This nanobody is designed against the UPF0125 protein ACJ67_06560 from unclassified Methylophilus, and the question throughout is which changes help it hold on. Both the structures and the outcomes below come from computation, not from experiment, so whether any of these designs really binds is unknown.

The target's sequence: MPQTQPEMIQVEVAYALPHAQSIIAFEIRQGTTAMDAILQSGILKKHPEISLPTIALGIFGKKVSADKILQAMDRVEIYRPLLTNPKEARRQRATAKNGKHKTQQVK

The starting design's sequence: DVQLVESGGGLVQPGGSLRLSCAASESSLSKYTMAWYRQGPGEQRELVAVISRLGSTNYADSVKGRFTISRDNAKNMVYLLMSNLRPEDTAVYYCNRFKDTPWGQGTQVTVSS

Co-folded model of the target and the binder:
């Protein structure tokens, strides 16, 4: 039988920031997961502040697991951890600025 | 529940090498992002290495260049090759699906000097 199955699909990975987005569009093999796309895109190297242990992902506004199988034209969005209180987000930003210097972010 | 068994730990001198193995008895690992974690004495558990379904990897900065995660789907195994070991690598090492619970018993790695 001829090999007519597409080997590659087009996808995007986006890292959402309060004031900007970083979007990488690329081709990846069919059968790829959200985690495959994230790791192959280079987005983690571009944004070393992204924490894999707490990573939260979405596609078309819906949360997905790292193992979600992608389809062509999917966009995997990497979100910051959800906060239940906007005042908490402001406090954490201020605390992180001072706390990081106190705790010495080693490696 | 995932029934994962870690093995290959032991005592090693600084600069030595170990290869950890992770085997599942009840389910195929091939569909999942797999990870190695470690927890040192009095420390919080930390992510060490990740391998995606298709074999893409990522490492914690503390182990990058020294550790290699790999998978062999035909054998239903995940490995962590640790080279140039240091005393701070002393920990119990755990294998799991990425961000999953519960944890197995782990395997102890002790780098003694």
């Amino acid at each position: 039988m001829p090999q007519t199955q597409p080997e590659m699909i087009q996808v995007e990975v986006a890292y959402a920031l309060p004031h900007a987005q970083s979007i990488i569009a690329f081709e990846i093999r069919q059968g790829t997961t959200a985690m495959d796309a994230i790791l192959q895109s280079g987005i983690l190297k571009k944004h070393p502040e992204i924490s894999l242990p707490t990573i939260a992902l979405g596609i078309f506004g819906k949360k997905v697991s790292a193992d979600k199988i992608l389809q062509a034209m999917d966009r995997v969005e990497i979100y910051r951890p959800l906060l239940t209180n906007p005042k908490e987000a402001r406090r954490q930003r201020a605390t992180a600025k001072n706390g990081k210097h106190k705790t010495q972010q080693v490696k | 529940d995932v029934q994962l068994v870690e093995s290959g730990g032991g005592l090693v001198q600084p600069g030595g090498s170990l290869r950890l193995s992770c085997a599942a008895s009840e389910s195929s690992l091939s569909k999942y992002t797999m990870a190695w974690y470690r927890q040192g004495p009095g420390e919080q558990r930390e992510l060490v290495a990740v391998i995606s379904r298709l074999g893409s990897t990522n490492y914690a900065d503390s182990v990058k260049g020294r550790f290699t995660i790999s998978r062999d789907n035909a054998k239903n195994m995940v490995y962590l090759l640790m080279s140039n070991l240091r005393p701070e690598d002393t920990a119990v090492y755990y294998c799991n699906r990425f961000k999953d619970t519960p944890w197995g018993q782990g395997t102890q790695v002790t780098v003694s000097s």

How does the starting design sit? In the model, its three CDR loops cover a patch made of a target helix (M35, D36, L39, Q40) and nearby loops. In CDR1, the binder's Y32 packs on the target's D67, while T33 packs on M35 and hydrogen-bonds to D67 through both backbone and side chain. In CDR2, S52 packs on M35 and hydrogen-bonds to D36, R53 rests on T33 of the target, and L54 packs on T32 and D36, with a backbone hydrogen bond to D36. S56 and N58 both pack on L39. S56 also hydrogen-bonds to Q40, and N58 also reaches L52. In CDR3, F98 packs on M35, L52, I55 and A66, and the side chain of K99 hydrogen-bonds to the backbone of I55. From the framework, L47 packs on L52 and P53, and D61 on K107.

This design is the first current lead. Each candidate changes the current lead, and replaces it only if the prediction puts it ahead.

### Position 53, R to I; position 58, N to R

What happens if CDR2 changes at two places, R to I at position 53 and N to R at position 58? The candidate comes out far behind in the prediction, and the starting design stays the current lead. Before the swaps, R53 packs on the target's T33, and N58 on L39 and L52. Afterwards the model cannot place the binder with confidence, so there are no new contacts to read. Putting a charged side chain beside the greasy L39 and L52 may be part of the trouble, but the two swaps came together and neither can be blamed alone.

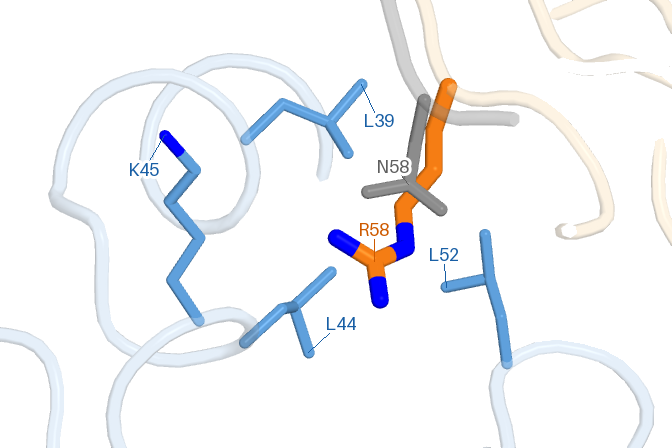
N to R at position 58, near the target's L39, L44, K45 and L52, with the old side chain in gray, the new one in orange and the target's residues in blue. Dashes in these pictures mark polar contacts in a single prediction; the discussion ignores those that don't recur across predictions.

### Position 33, T to W

Can CDR1 take a large aromatic, T to W at position 33? This is computed to be highly unfavorable, so the current lead does not change. T33 is a small residue that packs on the target's M35 and hydrogen-bonds to D67. With W33, no trustworthy placement emerges. Tryptophan is far bulkier than threonine, and the likeliest reading is that this spot lacks the room.

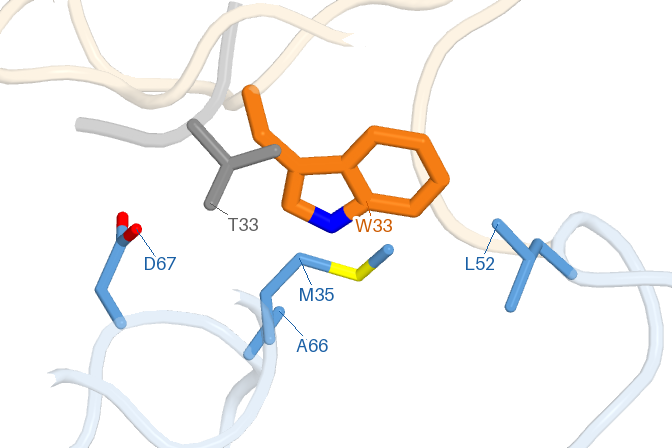
T to W at position 33, with the target's M35, L52, A66 and D67.

### Position 99, K to L

What if a charged CDR3 side chain becomes a greasy one, K to L at position 99? The candidate is predicted to bind worse, and the current lead is kept. The side chain of K99 hydrogen-bonds to the backbone of the target's I55. L99 packs on I55 instead, and the whole pose shifts. Leucine's side chain cannot form hydrogen bonds, so the packing it gains probably doesn't repay the bond it gives up.

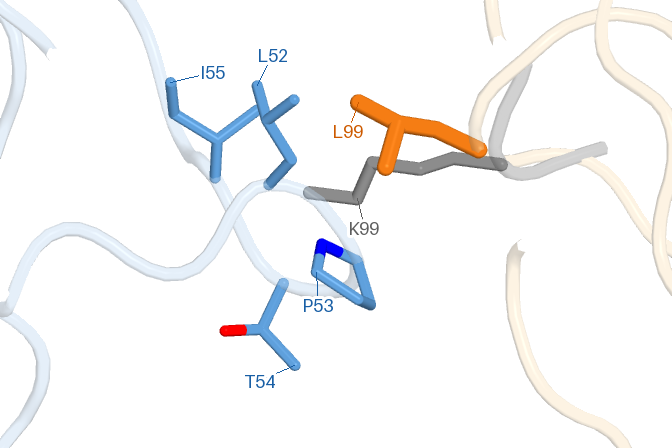
K to L at position 99, with the target's L52, P53, T54 and I55 and the old binder laid onto the new pose.

### Position 33, T to I

Back to CDR1: what does T to I do at position 33? It comes out far behind in the prediction, leaving the current lead in place. This time the pose can be read. I33 still packs on M35 and adds packing on A66 and D67, but both of T33's hydrogen bonds to D67 are gone. Further along, the binder's L54 loses its backbone hydrogen bond to D36. Isoleucine is larger than threonine, and the extra bulk may be what disturbs this tight spot.

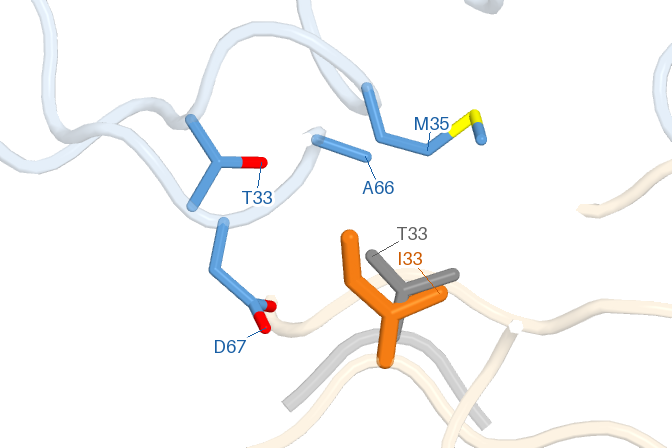
T to I at position 33, with the target's T33, M35, A66 and D67.

### Position 56, S to A

How much does a small polar side chain in CDR2 matter, if S becomes A at position 56? The prediction barely moves: the candidate is level with the current lead, which therefore stays. S56 packs on the target's L39 and hydrogen-bonds to Q40. A56 keeps the packing and loses the bond. The bond to Q40 seems to add little here.

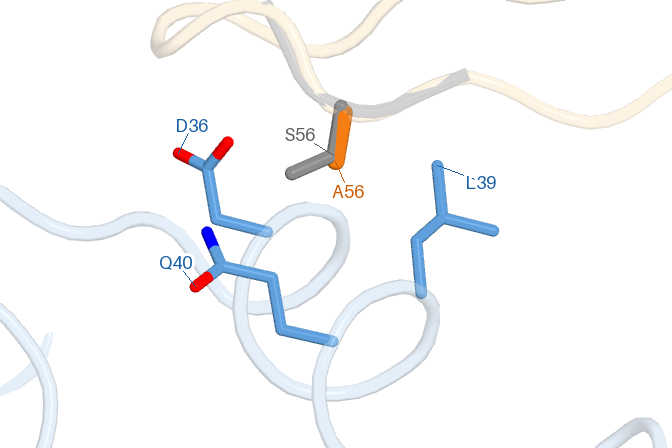
S to A at position 56, with the target's D36, L39 and Q40 and the old binder laid onto the new pose.

### Position 53, R to K

What if one positive side chain replaces another, R to K at position 53? This swap is computed to be favorable, and the candidate becomes the new current lead. R53 only packs on the target's T33. K53 keeps that packing, and its side chain adds a hydrogen bond to the backbone of G31. The charge is unchanged, so the added bond is the plausible source of the gain.

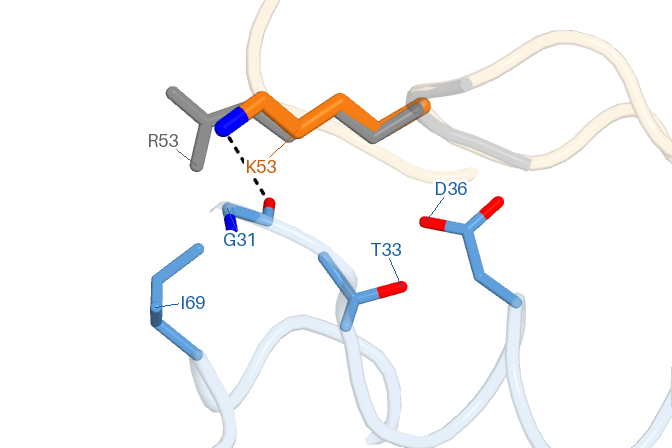
R to K at position 53, with the target's G31, T33, D36 and I69.

### Position 31, K to R; position 32, Y to R

Now two neighbors in CDR1 change, K to R at position 31 and Y to R at position 32. Does extra arginine help? The candidate neither gains nor loses appreciably in the prediction, and the current lead carries on. Residue 31 makes only slight contact with the target's D67, before and after. At position 32, Y32's packing on D67 gives way to a salt bridge between R32 and the same aspartate. Opposite charges attract, but that attraction may simply offset the lost aromatic contact.

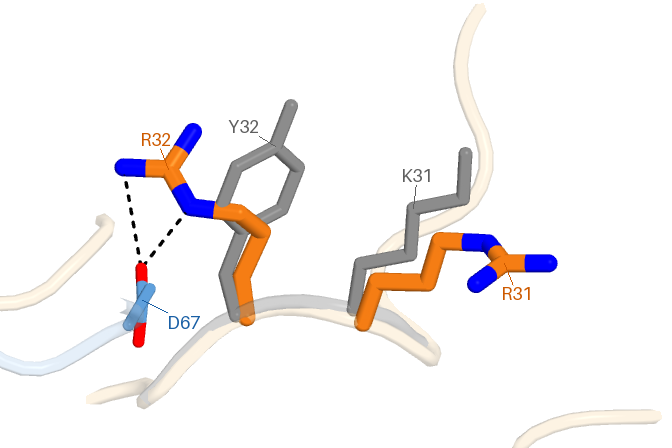
K to R at position 31 and Y to R at position 32, facing the target's D67.

### Position 33, T to I; position 54, L to Y

Suppose T to I at position 33 returns, now joined by L to Y at position 54. Does the partner change the picture? The pair is predicted to bind much worse than the current lead, which remains. T33's contacts with M35 and D67, and L54's with T32 and D36, give way to a model without a dependable placement. T to I was heavily unfavorable on its own in the starting design, so this result says little about tyrosine at position 54.

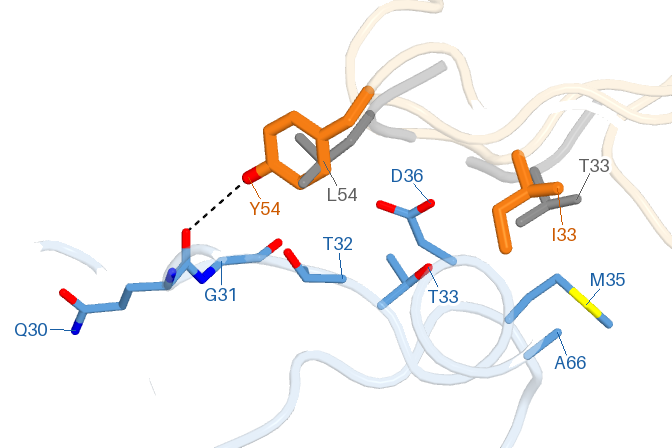
T to I at position 33 and L to Y at position 54, with target residues including T32, T33, M35, D36 and A66.

### Position 99, K to R

Leucine has been tried at position 99, so what about K to R? The candidate comes out about even in the prediction, and the current lead is retained. R99 keeps the side-chain hydrogen bond to the backbone of the target's I55 and adds packing on T54. Both residues are long, positively charged and able to form that bond, which probably explains why they are interchangeable here.

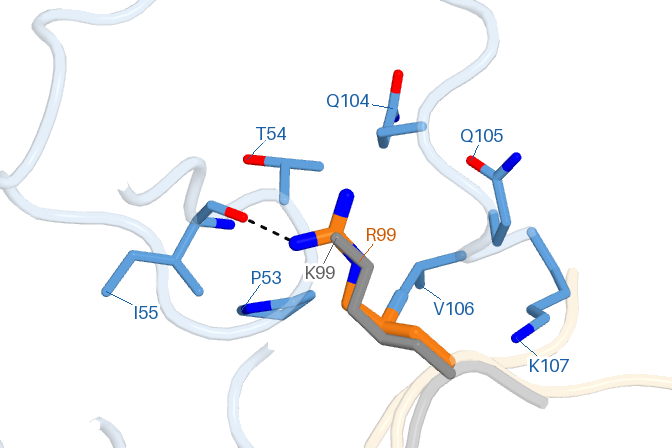
K to R at position 99, with target residues including P53, T54, I55 and Q105.

### Position 32, Y to I; position 58, N to K

What follows when CDR1 and CDR2 change together, Y to I at position 32 and N to K at position 58? The result is computed to be strongly unfavorable, and the current lead holds. Y32 packs on the target's D67, and N58 on L39 and L52. With both swaps in, the model gives no reliable arrangement. Isoleucine offers D67 neither an aromatic ring nor a charge, and lysine brings a charge to a greasy patch, but this candidate cannot separate the two effects.

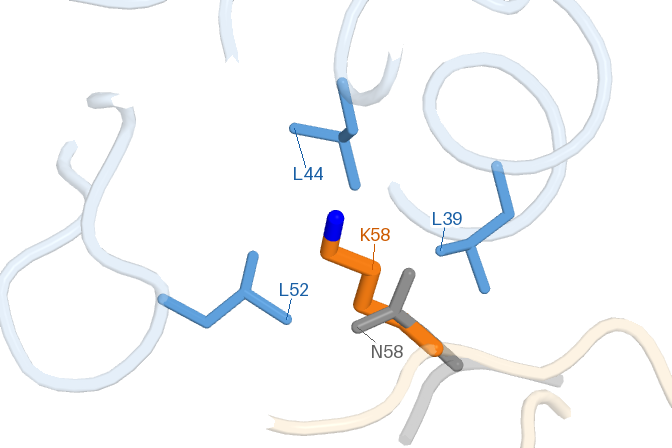
N to K at position 58, with the target's L39, L44 and L52.

### Position 58, N to Y

And position 58 by itself, N to Y? The prediction calls this one a tie, so the current lead is unchanged. N58 packs on the target's L39 and L52. Y58 keeps L52 but trades L39 for L44. An aromatic ring suits leucines, yet one leucine is exchanged for another, which may be why nothing is gained overall.

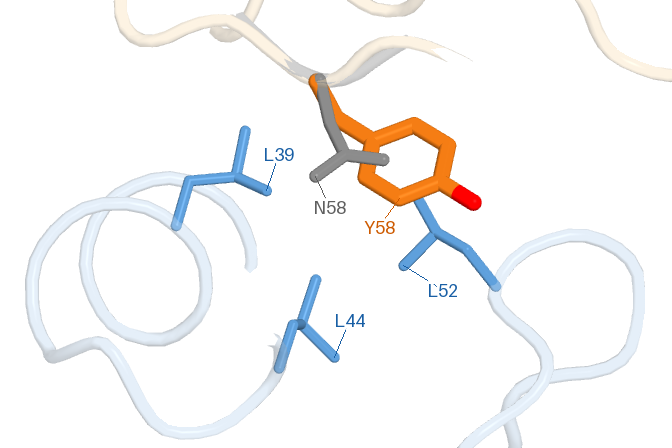
N to Y at position 58, with the target's L39, L44 and L52.

### Position 33, T to M

Would a long, flexible side chain do at position 33, T to M? The candidate is predicted to bind much worse, and the current lead stays put. T33's packing on M35 and its hydrogen bonds to D67 have no readable successor, because the model cannot settle the binder. Methionine is longer than threonine, so size is again the natural suspect.

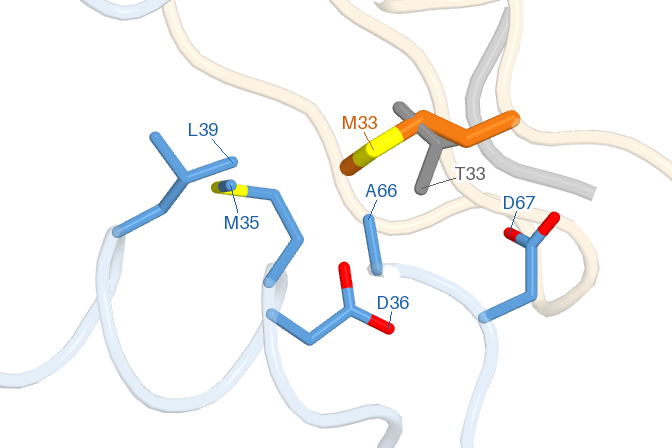
T to M at position 33, with the target's M35, D36, L39, A66 and D67.

### Position 52, S to A; position 56, S to N

Two serines in CDR2 change at once, S to A at position 52 and S to N at position 56. Where does that leave the design? It comes out ahead in the prediction and becomes the new current lead. A52 still packs on the target's M35 and D36 but gives up S52's hydrogen bond to D36. N56 now hydrogen-bonds to D36, and packs on L39 and Q40 where S56 had bonded to Q40. The pose shifts, and K53 gains a backbone hydrogen bond to D36. The new bonds to D36 may account for the gain, though the swaps' separate shares are unknown.

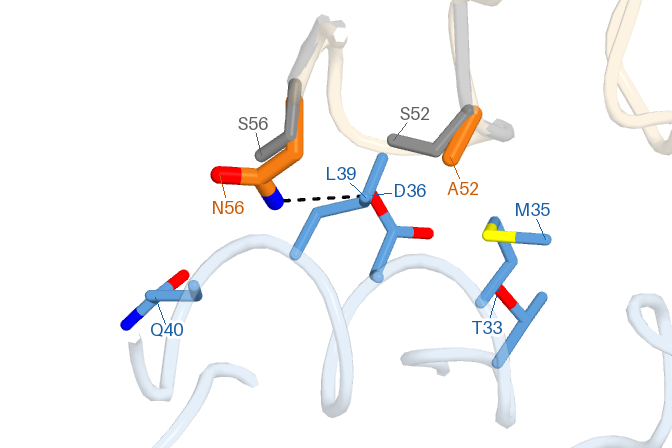
S to A at position 52 and S to N at position 56, with the target's T33, M35, D36, L39 and Q40.

### Position 33, T to K; position 58, N to V

With D67 close by, what does T to K at position 33 do, combined with N to V at position 58? The pair is computed to be highly unfavorable, and the current lead is not replaced. T33's contacts with M35 and D67, and N58's with L39 and L52, are replaced by no confident arrangement. Lysine's charge could in principle attract D67, but its length may be too much for the site. N to V came along too, so the cause stays open.

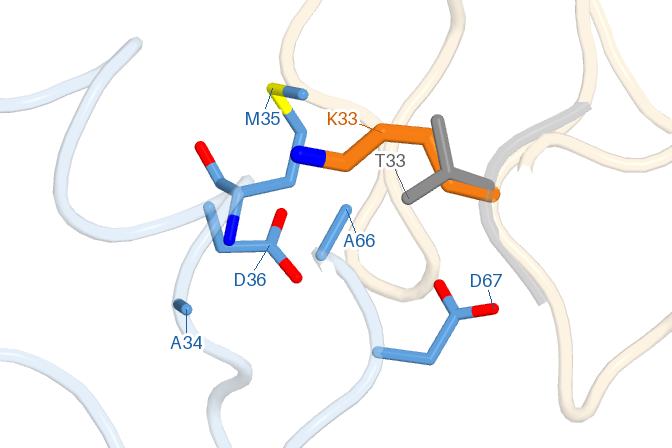
T to K at position 33, with the target's A34, M35, D36, A66 and D67 and the variant laid onto the earlier design's pose.

### Position 52, A to I

The current lead has alanine at position 52. What about A to I? This comes out far behind in the prediction, and the lead keeps its alanine. A52 packs on the target's M35 and D36, and with I52 the model loses any firm placement. Isoleucine is much larger than alanine, which suggests a space that suits only a small side chain.

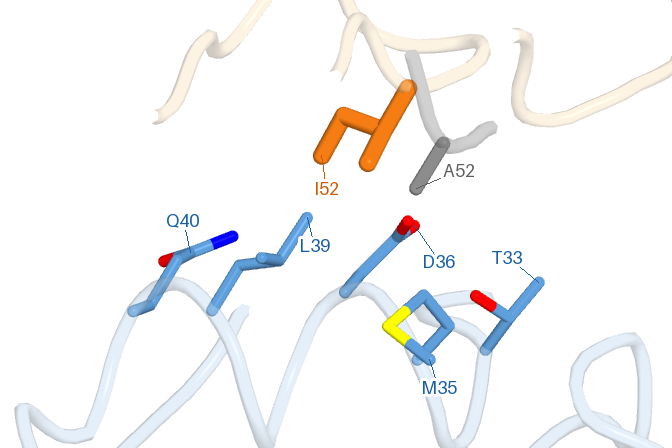
A to I at position 52, with the target's T33, M35, D36, L39 and Q40.

### Position 33, T to V

What does T to V do at position 33, where the side chain loses its polarity but hardly changes size? The candidate lands on a par with the current lead in the prediction, and the lead stays. V33 loses the side-chain hydrogen bond to D67 but keeps the backbone one, and it packs on M35, A66 and D67. The pose shifts, the binder's R97 gains a salt bridge with D67, and N56 loses its packing on Q40. Valine's similar size may be why it is tolerated.

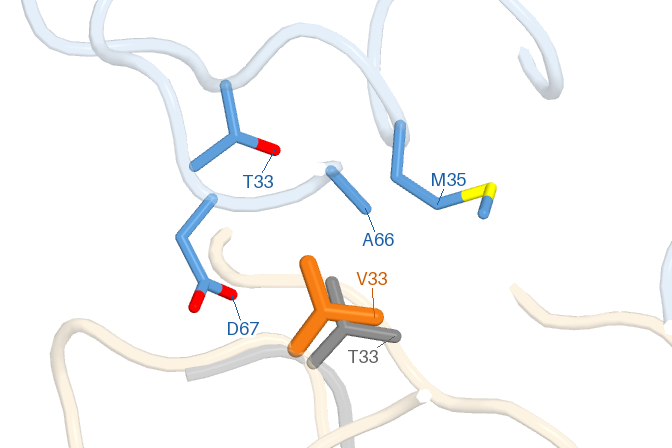
T to V at position 33, with the target's T33, M35, A66 and D67.

### Position 50, V to F; position 55, G to P

How does CDR2 respond to V to F at position 50 together with G to P at position 55? The candidate is predicted to bind worse, and the current lead survives. V50 packs on the target's L52, while F50 reaches M35 and L39 as well. Residue 55 just grazes D36 either way. The pose shifts: N56 gains a backbone hydrogen bond to D36 but loses its packing on Q40, T33 lets go of M35, and L54 of T32. These losses may outweigh the gains, but the contacts don't show which swap is responsible.

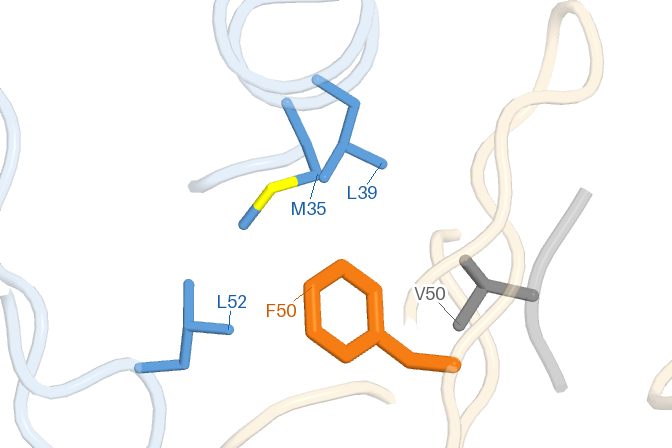
V to F at position 50, with the target's M35, L39 and L52.

### Position 52, A to V

Is there a middle ground at position 52, with A to V? The swap is computed to be strongly unfavorable, and the current lead stands. V52 keeps A52's packing on M35 and D36 and even adds L39. Yet the pose shifts, and the cost falls elsewhere: T33 loses its packing on M35, V50 its packing on L52, and N56 its hydrogen bond to D36. The added bulk probably pushes the neighbors out of place.

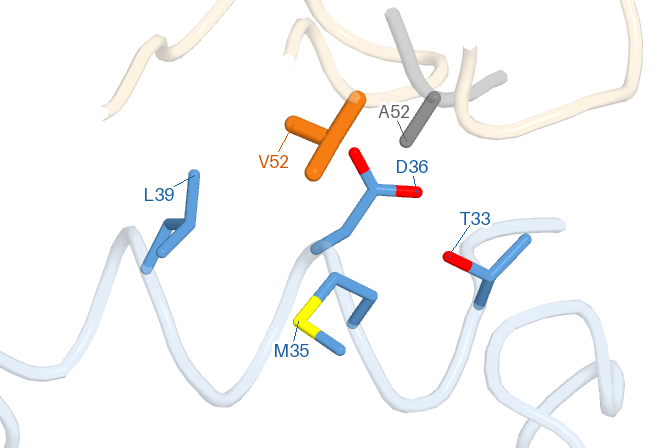
A to V at position 52, with the target's T33, M35, D36 and L39.

### Position 98, F to V

What does the aromatic ring in CDR3 contribute, if F becomes V at position 98? The candidate comes out far behind in the prediction, and the current lead is kept. F98 packs on the target's M35, L52, I55 and A66. V98 has only a light touch on L52. The pose shifts too, with V50 losing L52 and N56 losing Q40. Valine is probably too small to fill the space the ring occupies.

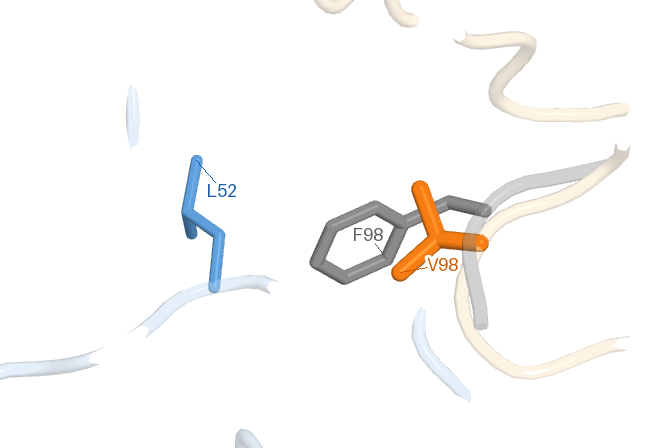
F to V at position 98, with the target's L52 and the old binder laid onto the new pose.

### The final design

Which design is left standing? It is the one carrying R to K at position 53, S to A at position 52 and S to N at position 56, and it is predicted to bind better than the starting design.

The final design's sequence: DVQLVESGGGLVQPGGSLRLSCAASESSLSKYTMAWYRQGPGEQRELVAVIAKLGNTNYADSVKGRFTISRDNAKNMVYLLMSNLRPEDTAVYYCNRFKDTPWGQGTQVTVSS

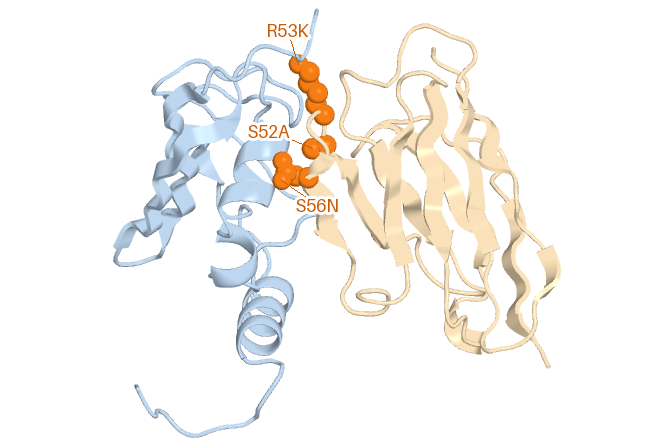
The whole final complex, with the target in pale blue, the binder in pale orange and the side chains that differ from the start shown as orange spheres.

### What this target wants from a binder

What do the predictions favor? At the center, a large aromatic at position 98, lying across the target's M35, L52, I55 and A66. Valine falls far short there, and no other aromatic was tried.

Around it, two positions call for small side chains. Position 33, between M35 and D67, accepts threonine or valine, while isoleucine, methionine and tryptophan are all heavily unfavorable. Lysine also fails there, though only alongside another swap. Position 52, against M35 and D36, suits alanine in the final design, where valine and isoleucine are best avoided.

At the edges, polar reach pays. Position 99 favors lysine or arginine, whose side chains bond to the backbone of I55, over leucine. Position 53 favors lysine over arginine, with its bond to the backbone of G31. Asparagine at position 56 bonds to D36, but it was tested only together with alanine at position 52, so its own worth is unproven.

Position 32, facing D67, takes tyrosine, or arginine when position 31 is arginine too. Position 58 takes asparagine or tyrosine beside the leucines. Arginine, lysine and valine there appear only in failed pairs, so they are doubtful rather than excluded. Positions 50, 54 and 55 were never tested alone, and remain open questions.